# Editing a minibinder against a Bacteroides TPR protein

The target is a TPR end-of-group domain-containing protein from Bacteroides, possibly just one domain of it.

Target sequence: MKERLILFCMLLLCGIGISRAQSDNAKDFDQKEEAIAQKLQQAVNEKNYKEAEKNGKALITLFKEQDENTQKKYSWLIQSYYYNLACFQSLLKKKGEAIKNLELAYDNGFQDYNHMMNDTDLDNLRSDKRFKQCLPK

Starting binder, 71 residues: MSRYAESVIEEIEDQARAEGVDEELIRRFRRRAVEKLAGLSPSSKGPLYEGQILRQENRILEAEVEAAAAQ

All structures here are computed, and the effect of each edit is inferred from prediction rather than measured.

The binder meets a largely helical surface. Its first helix lies across the target's Trp76 and reaches the loop bearing Phe110 and Asp112. Its third helix runs from the target's Val44 and Tyr83 past Trp76, forming salt bridges with the target's Asp30, Glu33 and Lys73.

## Trial 1: Tyr4Pro

The binder's Tyr4, in the first helix, packs against the target's Ser80, Phe110 and Asp112, and its backbone hydrogen-bonds to Asp112. Once Tyr4Pro is introduced, the predicted interaction weakens sharply, and the binder can no longer be placed reliably. Proline lacks both the aromatic ring and a backbone NH, so it probably undoes packing and hydrogen bonding together.

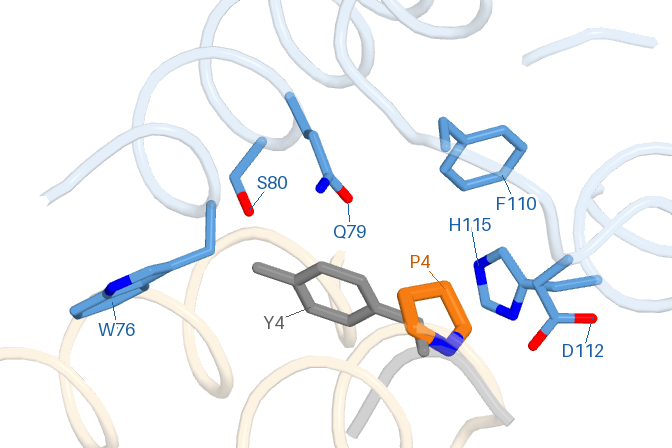
Tyr4Pro near the target's Ser80, Phe110 and Asp112, with the old side chain gray, the new one orange and target residues blue. Here and below, any dashes link polar atoms that lie close in one sampled model; a bond that most other predictions lack is treated as absent in the text.

## Trial 2: Val8Tyr and Gln52Arg

The binder's Val8 rests on the target's Trp76, while Gln52, in the third helix, hydrogen-bonds to the target's Gln41. Predicted binding after these edits is reduced. Both contacts survive, with Tyr8 adding a hydrogen bond to the target's Gln79 and Arg52 a salt bridge to its Glu34. However, the binder shifts, and its Asn58 leaves Trp76. The larger side chains may cost more in fit than their new bonds repay.

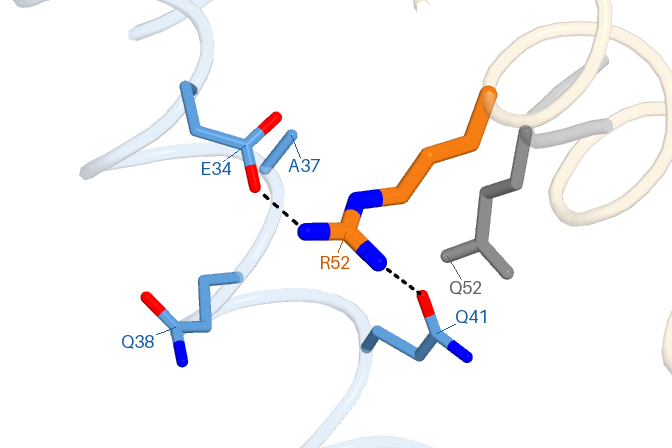
Gln52Arg beside the target's Glu34 and Gln41.

## Trial 3: Glu11Trp

The binder's Glu11 hydrogen-bonds to the target's Ser75 and lies against Trp76. The modelled Glu11Trp variant seems no different as a binder. Tryptophan keeps the packing but loses the hydrogen bond, and the binder repositions. Gains and losses perhaps cancel, and the starting design stays.

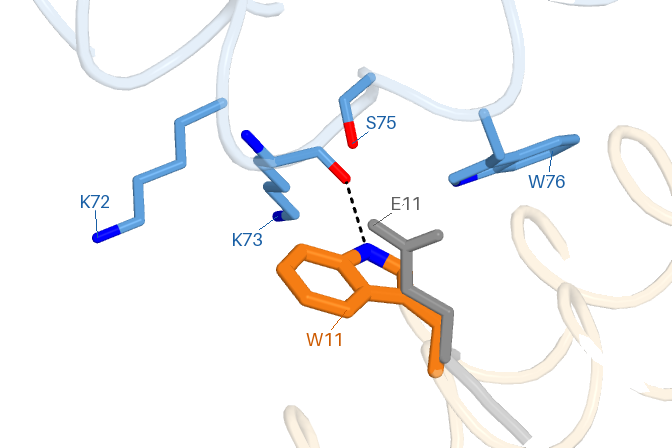
Glu11Trp beside the target's Ser75 and Trp76.

## Trial 4: Ser2Glu and Tyr4Gln

The binder's Ser2 grazes the target's Asp112, beside Tyr4's seat on Ser80 and Phe110. Relative to the best design so far, these edits make the predicted interaction weaker. Gln4 hydrogen-bonds to the target's Gln79 and Gln111 but leaves Ser80. Glu2 bonds to the target's His115 while bringing negative charge near Asp112. The lost ring, the repulsion or both could be responsible.

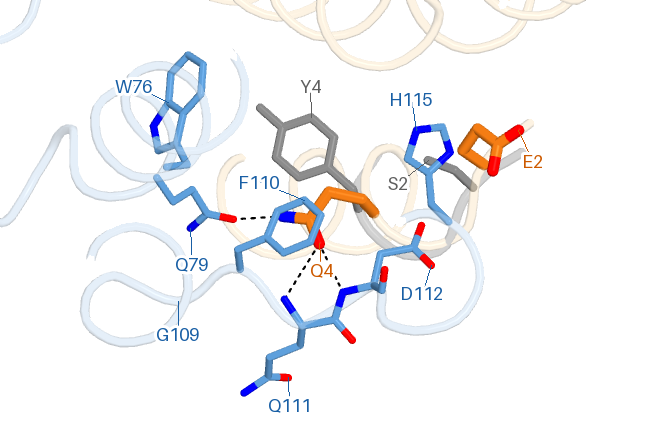
Tyr4Gln and Ser2Glu near the target's Phe110, Asp112 and His115.

## Trial 5: Gln15Phe and Glu62Asp

The binder's Gln15 hydrogen-bonds to the backbone of the target's Lys73. Glu62, in the third helix, pairs with that lysine's charge and hydrogen-bonds to the target's Tyr74. If you make both edits, predicted binding goes up, and both are carried forward. Phe15 packs against the target's Lys72 and Lys73, whose long carbon chains can cushion a ring. Asp62 keeps the salt bridge but releases Tyr74. The packing is a plausible benefit, though neither edit is tested alone.

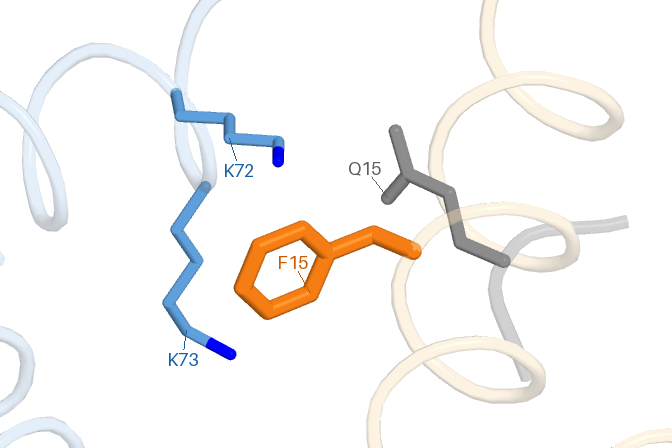
Gln15Phe beside the target's Lys72 and Lys73.

## Trial 6: Val8Met, Phe15Gln and Gln52Leu

These binder positions contact the target's Trp76, its lysine pair and its Gln41, respectively. Carrying the edits, the modelled complex appears less stable than the best design so far. Met8 still meets Trp76, Gln15 trades ring packing for a hydrogen bond to Lys72's backbone, and Leu52 touches Gln41 without hydrogen bonding. Any of the three might contribute to the decline.

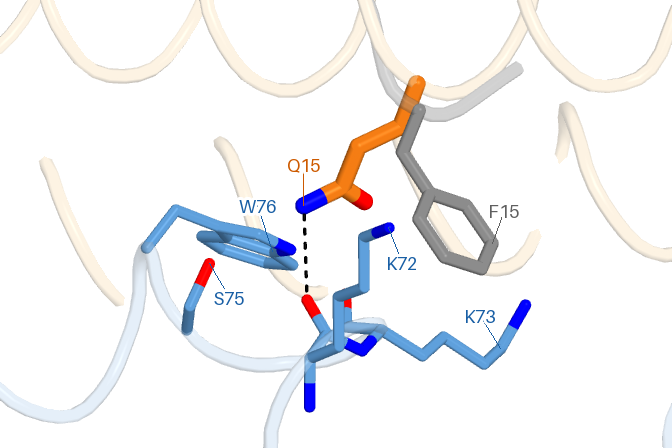
Phe15Gln beside the target's Lys72 and Lys73.

## Trial 7: Ala69Ile

Near the end of the third helix, the binder's Ala69 has no lasting contact with the target. With Ala69Ile introduced, the predicted interaction is essentially unaltered. Isoleucine only brushes the target's Arg20, probably burying too little surface to matter, and is not kept.

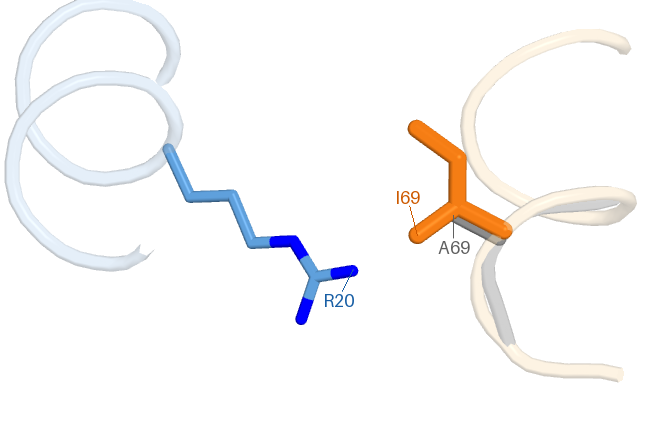
Ala69Ile near the target's Arg20.

## Trial 8: Ser44Tyr and Pro47Arg

The binder's loop residue Ser44 skims the target's His115. Pro47, at the start of the third helix, nestles against the target's Tyr83, Phe110 and His115. Predicted binding after these edits is greatly reduced. Tyr44 finds no stable partner. Arg47 gains a salt bridge to the target's Asp112, but both it and the binder's Tyr4 lose Phe110. Compact packing may matter more here than an added charge pair.

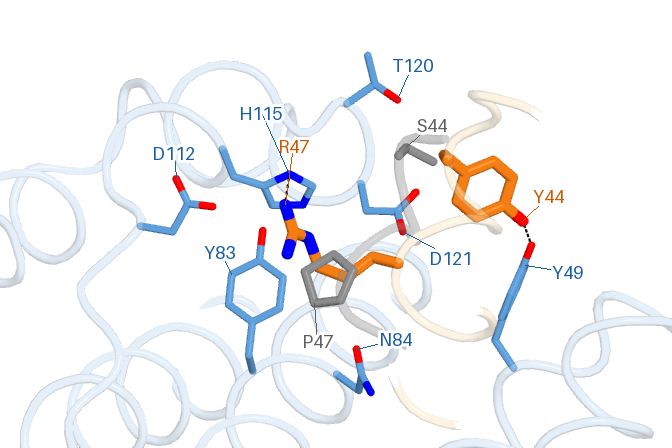
Pro47Arg and Ser44Tyr near the target's Tyr83, Asp112 and His115.

## Trial 9: Glu11Tyr and Phe15Lys

The binder's Glu11 now hydrogen-bonds to the target's Ser75, Gln79 and Trp76 backbone, while Phe15 covers Lys72 and Lys73. In the model, this variant binds about as well as the best design so far, and is not adopted. Tyr11 packs on Trp76 and bonds to Lys72's backbone, and Lys15 still leans on Lys73. The new ring may offset the one removed.

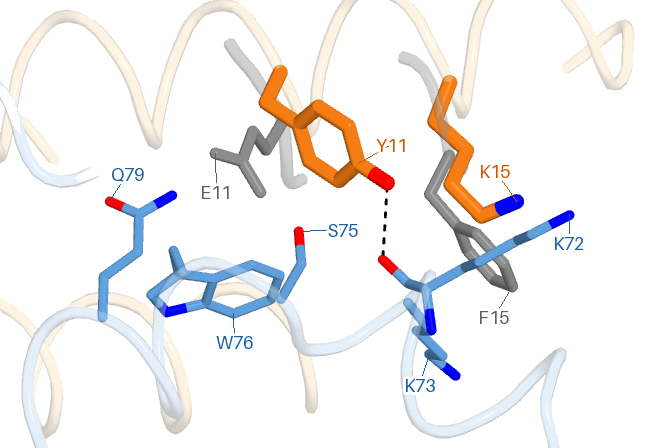
Glu11Tyr and Phe15Lys near the target's Lys72, Lys73 and Trp76.

## Trial 10: Asn58Gln

The binder's Asn58, midway along the third helix, lies against the target's Trp76. Relative to the best design so far, Asn58Gln makes the predicted interaction stronger, and it is kept. Gln58 hydrogen-bonds to Trp76 and packs against the target's Tyr74, while the binder's Leu54 also settles onto Trp76. One extra methylene apparently supplies useful reach, even though the binder's Lys45 loses its salt bridge to the target's Asp121.

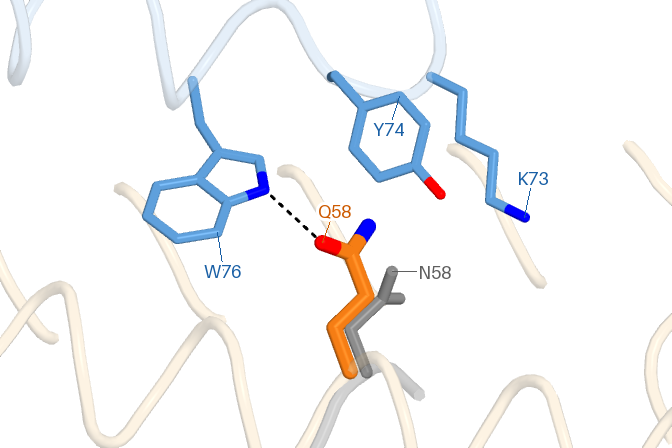
Asn58Gln beside the target's Tyr74 and Trp76.

## Trial 11: Glu66Asn

The binder's Glu66 forms a salt bridge with the target's Lys27. If you make Glu66Asn, predicted binding stays put. Asn66 instead hydrogen-bonds to the backbone of the target's Gln22, suggesting that this outlying salt bridge is replaceable. Glu66 remains.

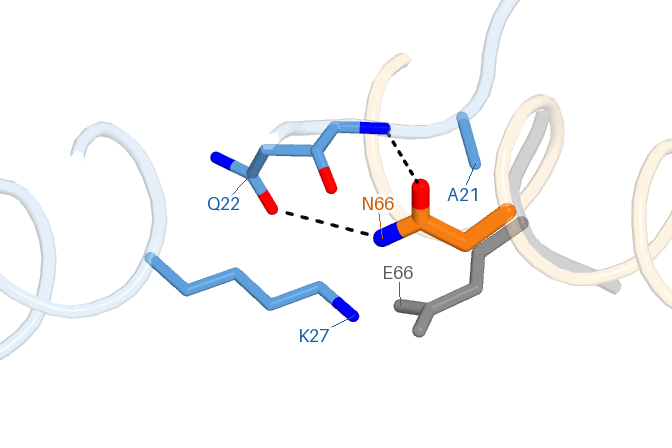
Glu66Asn near the target's Gln22 and Lys27.

## Trial 12: Val8Ala, Lys45Gln and Leu48Trp

The binder's Val8 sits on the target's Trp76, Lys45 lightly touches its His115, and Leu48 packs against its Val44 and Asn84. Carrying these edits, the modelled complex appears more stable, and it becomes the best design so far. Ala8 still contacts Trp76, and Gln45's backbone hydrogen-bonds to His115. Trp48 spreads across the target's Leu40, Gln41, Val44 and Asn84. A broad ring plausibly suits this partly hydrophobic patch, but the three edits share the credit.

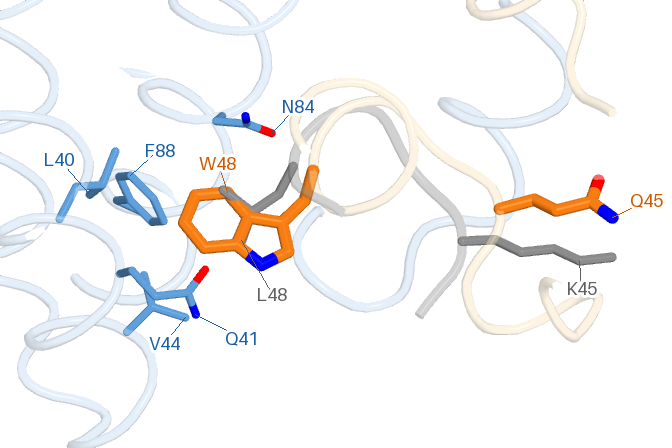
Leu48Trp and Lys45Gln, with the target's Leu40, Gln41, Val44 and Asn84.

## Trial 13: Glu19Arg, Leu54Phe and Gln58Leu

The binder's Glu19 grazes the target's Asn69. Leu54 and Gln58 both contact the target's Trp76, and Gln58 also meets Tyr74. The modelled variant seems about equal as a binder, so these edits are set aside. Arg19 hydrogen-bonds to Asn69 but approaches the target's positively charged Lys72. Phe54 stays on Trp76, while Leu58 packs against the target's Lys73 and Tyr74. Hydrophobic contact may compensate for Gln58's lost hydrogen bond.

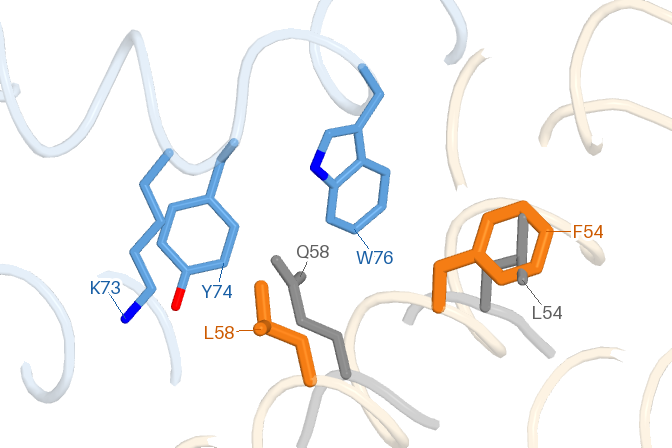
Gln58Leu and Leu54Phe beside the target's Lys73, Tyr74 and Trp76.

## Trial 14: Tyr4Glu and Gly46Ser

The binder's Tyr4 now hydrogen-bonds to the backbone of the target's Trp76, besides packing against Ser80, Phe110 and Asp112. Gly46, in the loop, skims the target's His115. Relative to the best design so far, these edits make the predicted interaction far weaker. Ser46 changes little in contact, though replacing glycine can strain a loop. Glu4 leaves Trp76 and Ser80 and puts negative charge beside Asp112, from which the binder's Ser2 and Arg3 detach. Repulsion and the missing ring are likely contributors.

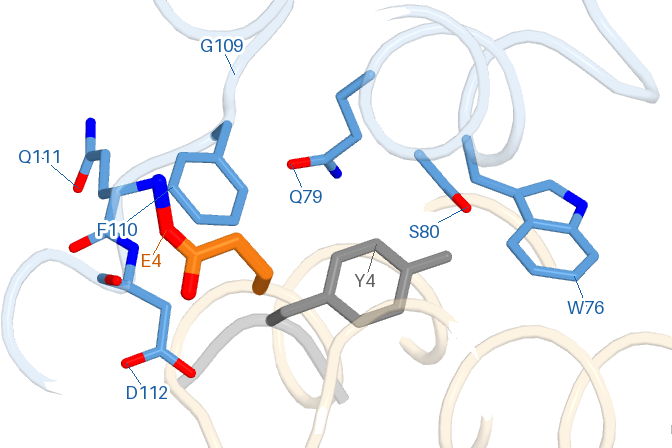
Tyr4Glu near the target's Trp76, Ser80, Phe110 and Asp112.

## Trial 15: Glu19Pro

The binder's Glu19, in the first helix, makes only glancing contact with the target's Asn69. If you make Glu19Pro, predicted binding goes down. Pro19 has no consistent target partner, and distant contacts rearrange, with the binder's Trp48 leaving the target's Val44. So small a local loss hardly explains the result, but proline may distort the helix.

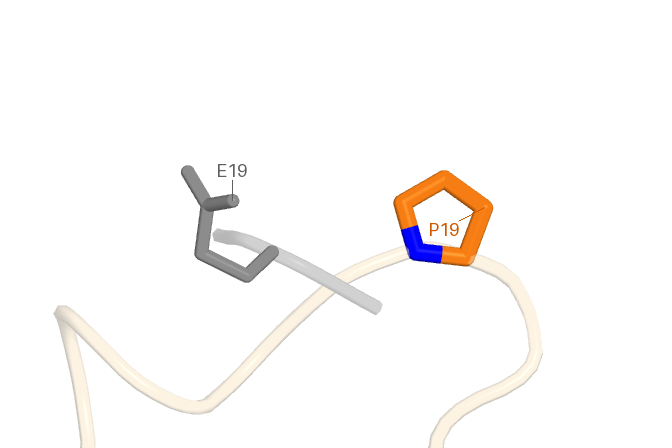
Glu19Pro, with the old binder overlaid on the new pose and no target residue near enough to draw.

## Trial 16: Leu54Val

The binder's Leu54 packs against the target's Trp76. Carrying Leu54Val, the modelled complex appears much less stable. Val54 still touches Trp76, while the binder's Pro47 loses the target's Ser80 and Gln52 loses its bond to the target's Gln41. These contacts do not fully explain so large a drop. Valine is shorter and less suited to helices than leucine or phenylalanine, which may matter here.

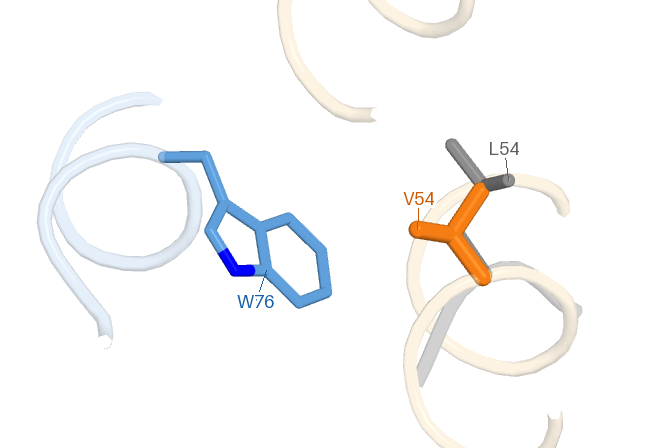
Leu54Val beside the target's Trp76.

## The final design

The best design overall comes from trial 12 and carries Val8Ala, Gln15Phe, Lys45Gln, Leu48Trp, Asn58Gln and Glu62Asp. Its interface is modelled with confidence, and its predicted binding is far better than the starting design's.

Final sequence: MSRYAESAIEEIEDFARAEGVDEELIRRFRRRAVEKLAGLSPSSQGPWYEGQILRQEQRILDAEVEAAAAQ

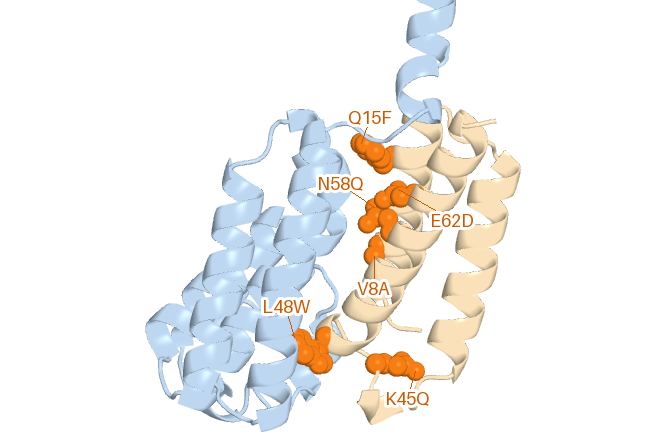
The final complex, with the target pale blue, the binder pale orange and side chains that differ from the start as orange spheres.

## What this target wants

The predictions favor surrounding the target's Trp76 with both binder helices, through Ala8, Glu11, Ile12, Leu54, Arg55 and Gln58. Binder position 54 appears to need a hydrophobic side chain larger than valine, and position 58 enough reach to meet the target's Tyr74. Position 11 tolerates aromatic residues.

Near the target's Phe110, the predictions favor the binder's aromatic Tyr4 and compact Pro47. Rings at binder positions 15 and 48, covering the target's lysine pair and its Leu40 patch, also belong to improved designs, although each arrives with other edits.

The binder's Arg55 and Arg59 complement the target's Asp30 and Glu33, Asp62 pairs with its Lys73, and Gln52 bonds to its Gln41. These contacts accompany the best prediction, but their individual worth is untested.

The predictions argue against proline at binder positions 4 and 19 and, less directly, against acidic side chains beside the target's Asp112 or added bulk at position 8. An extra hydrogen bond or salt bridge seems a poor trade when it disturbs the surrounding packing.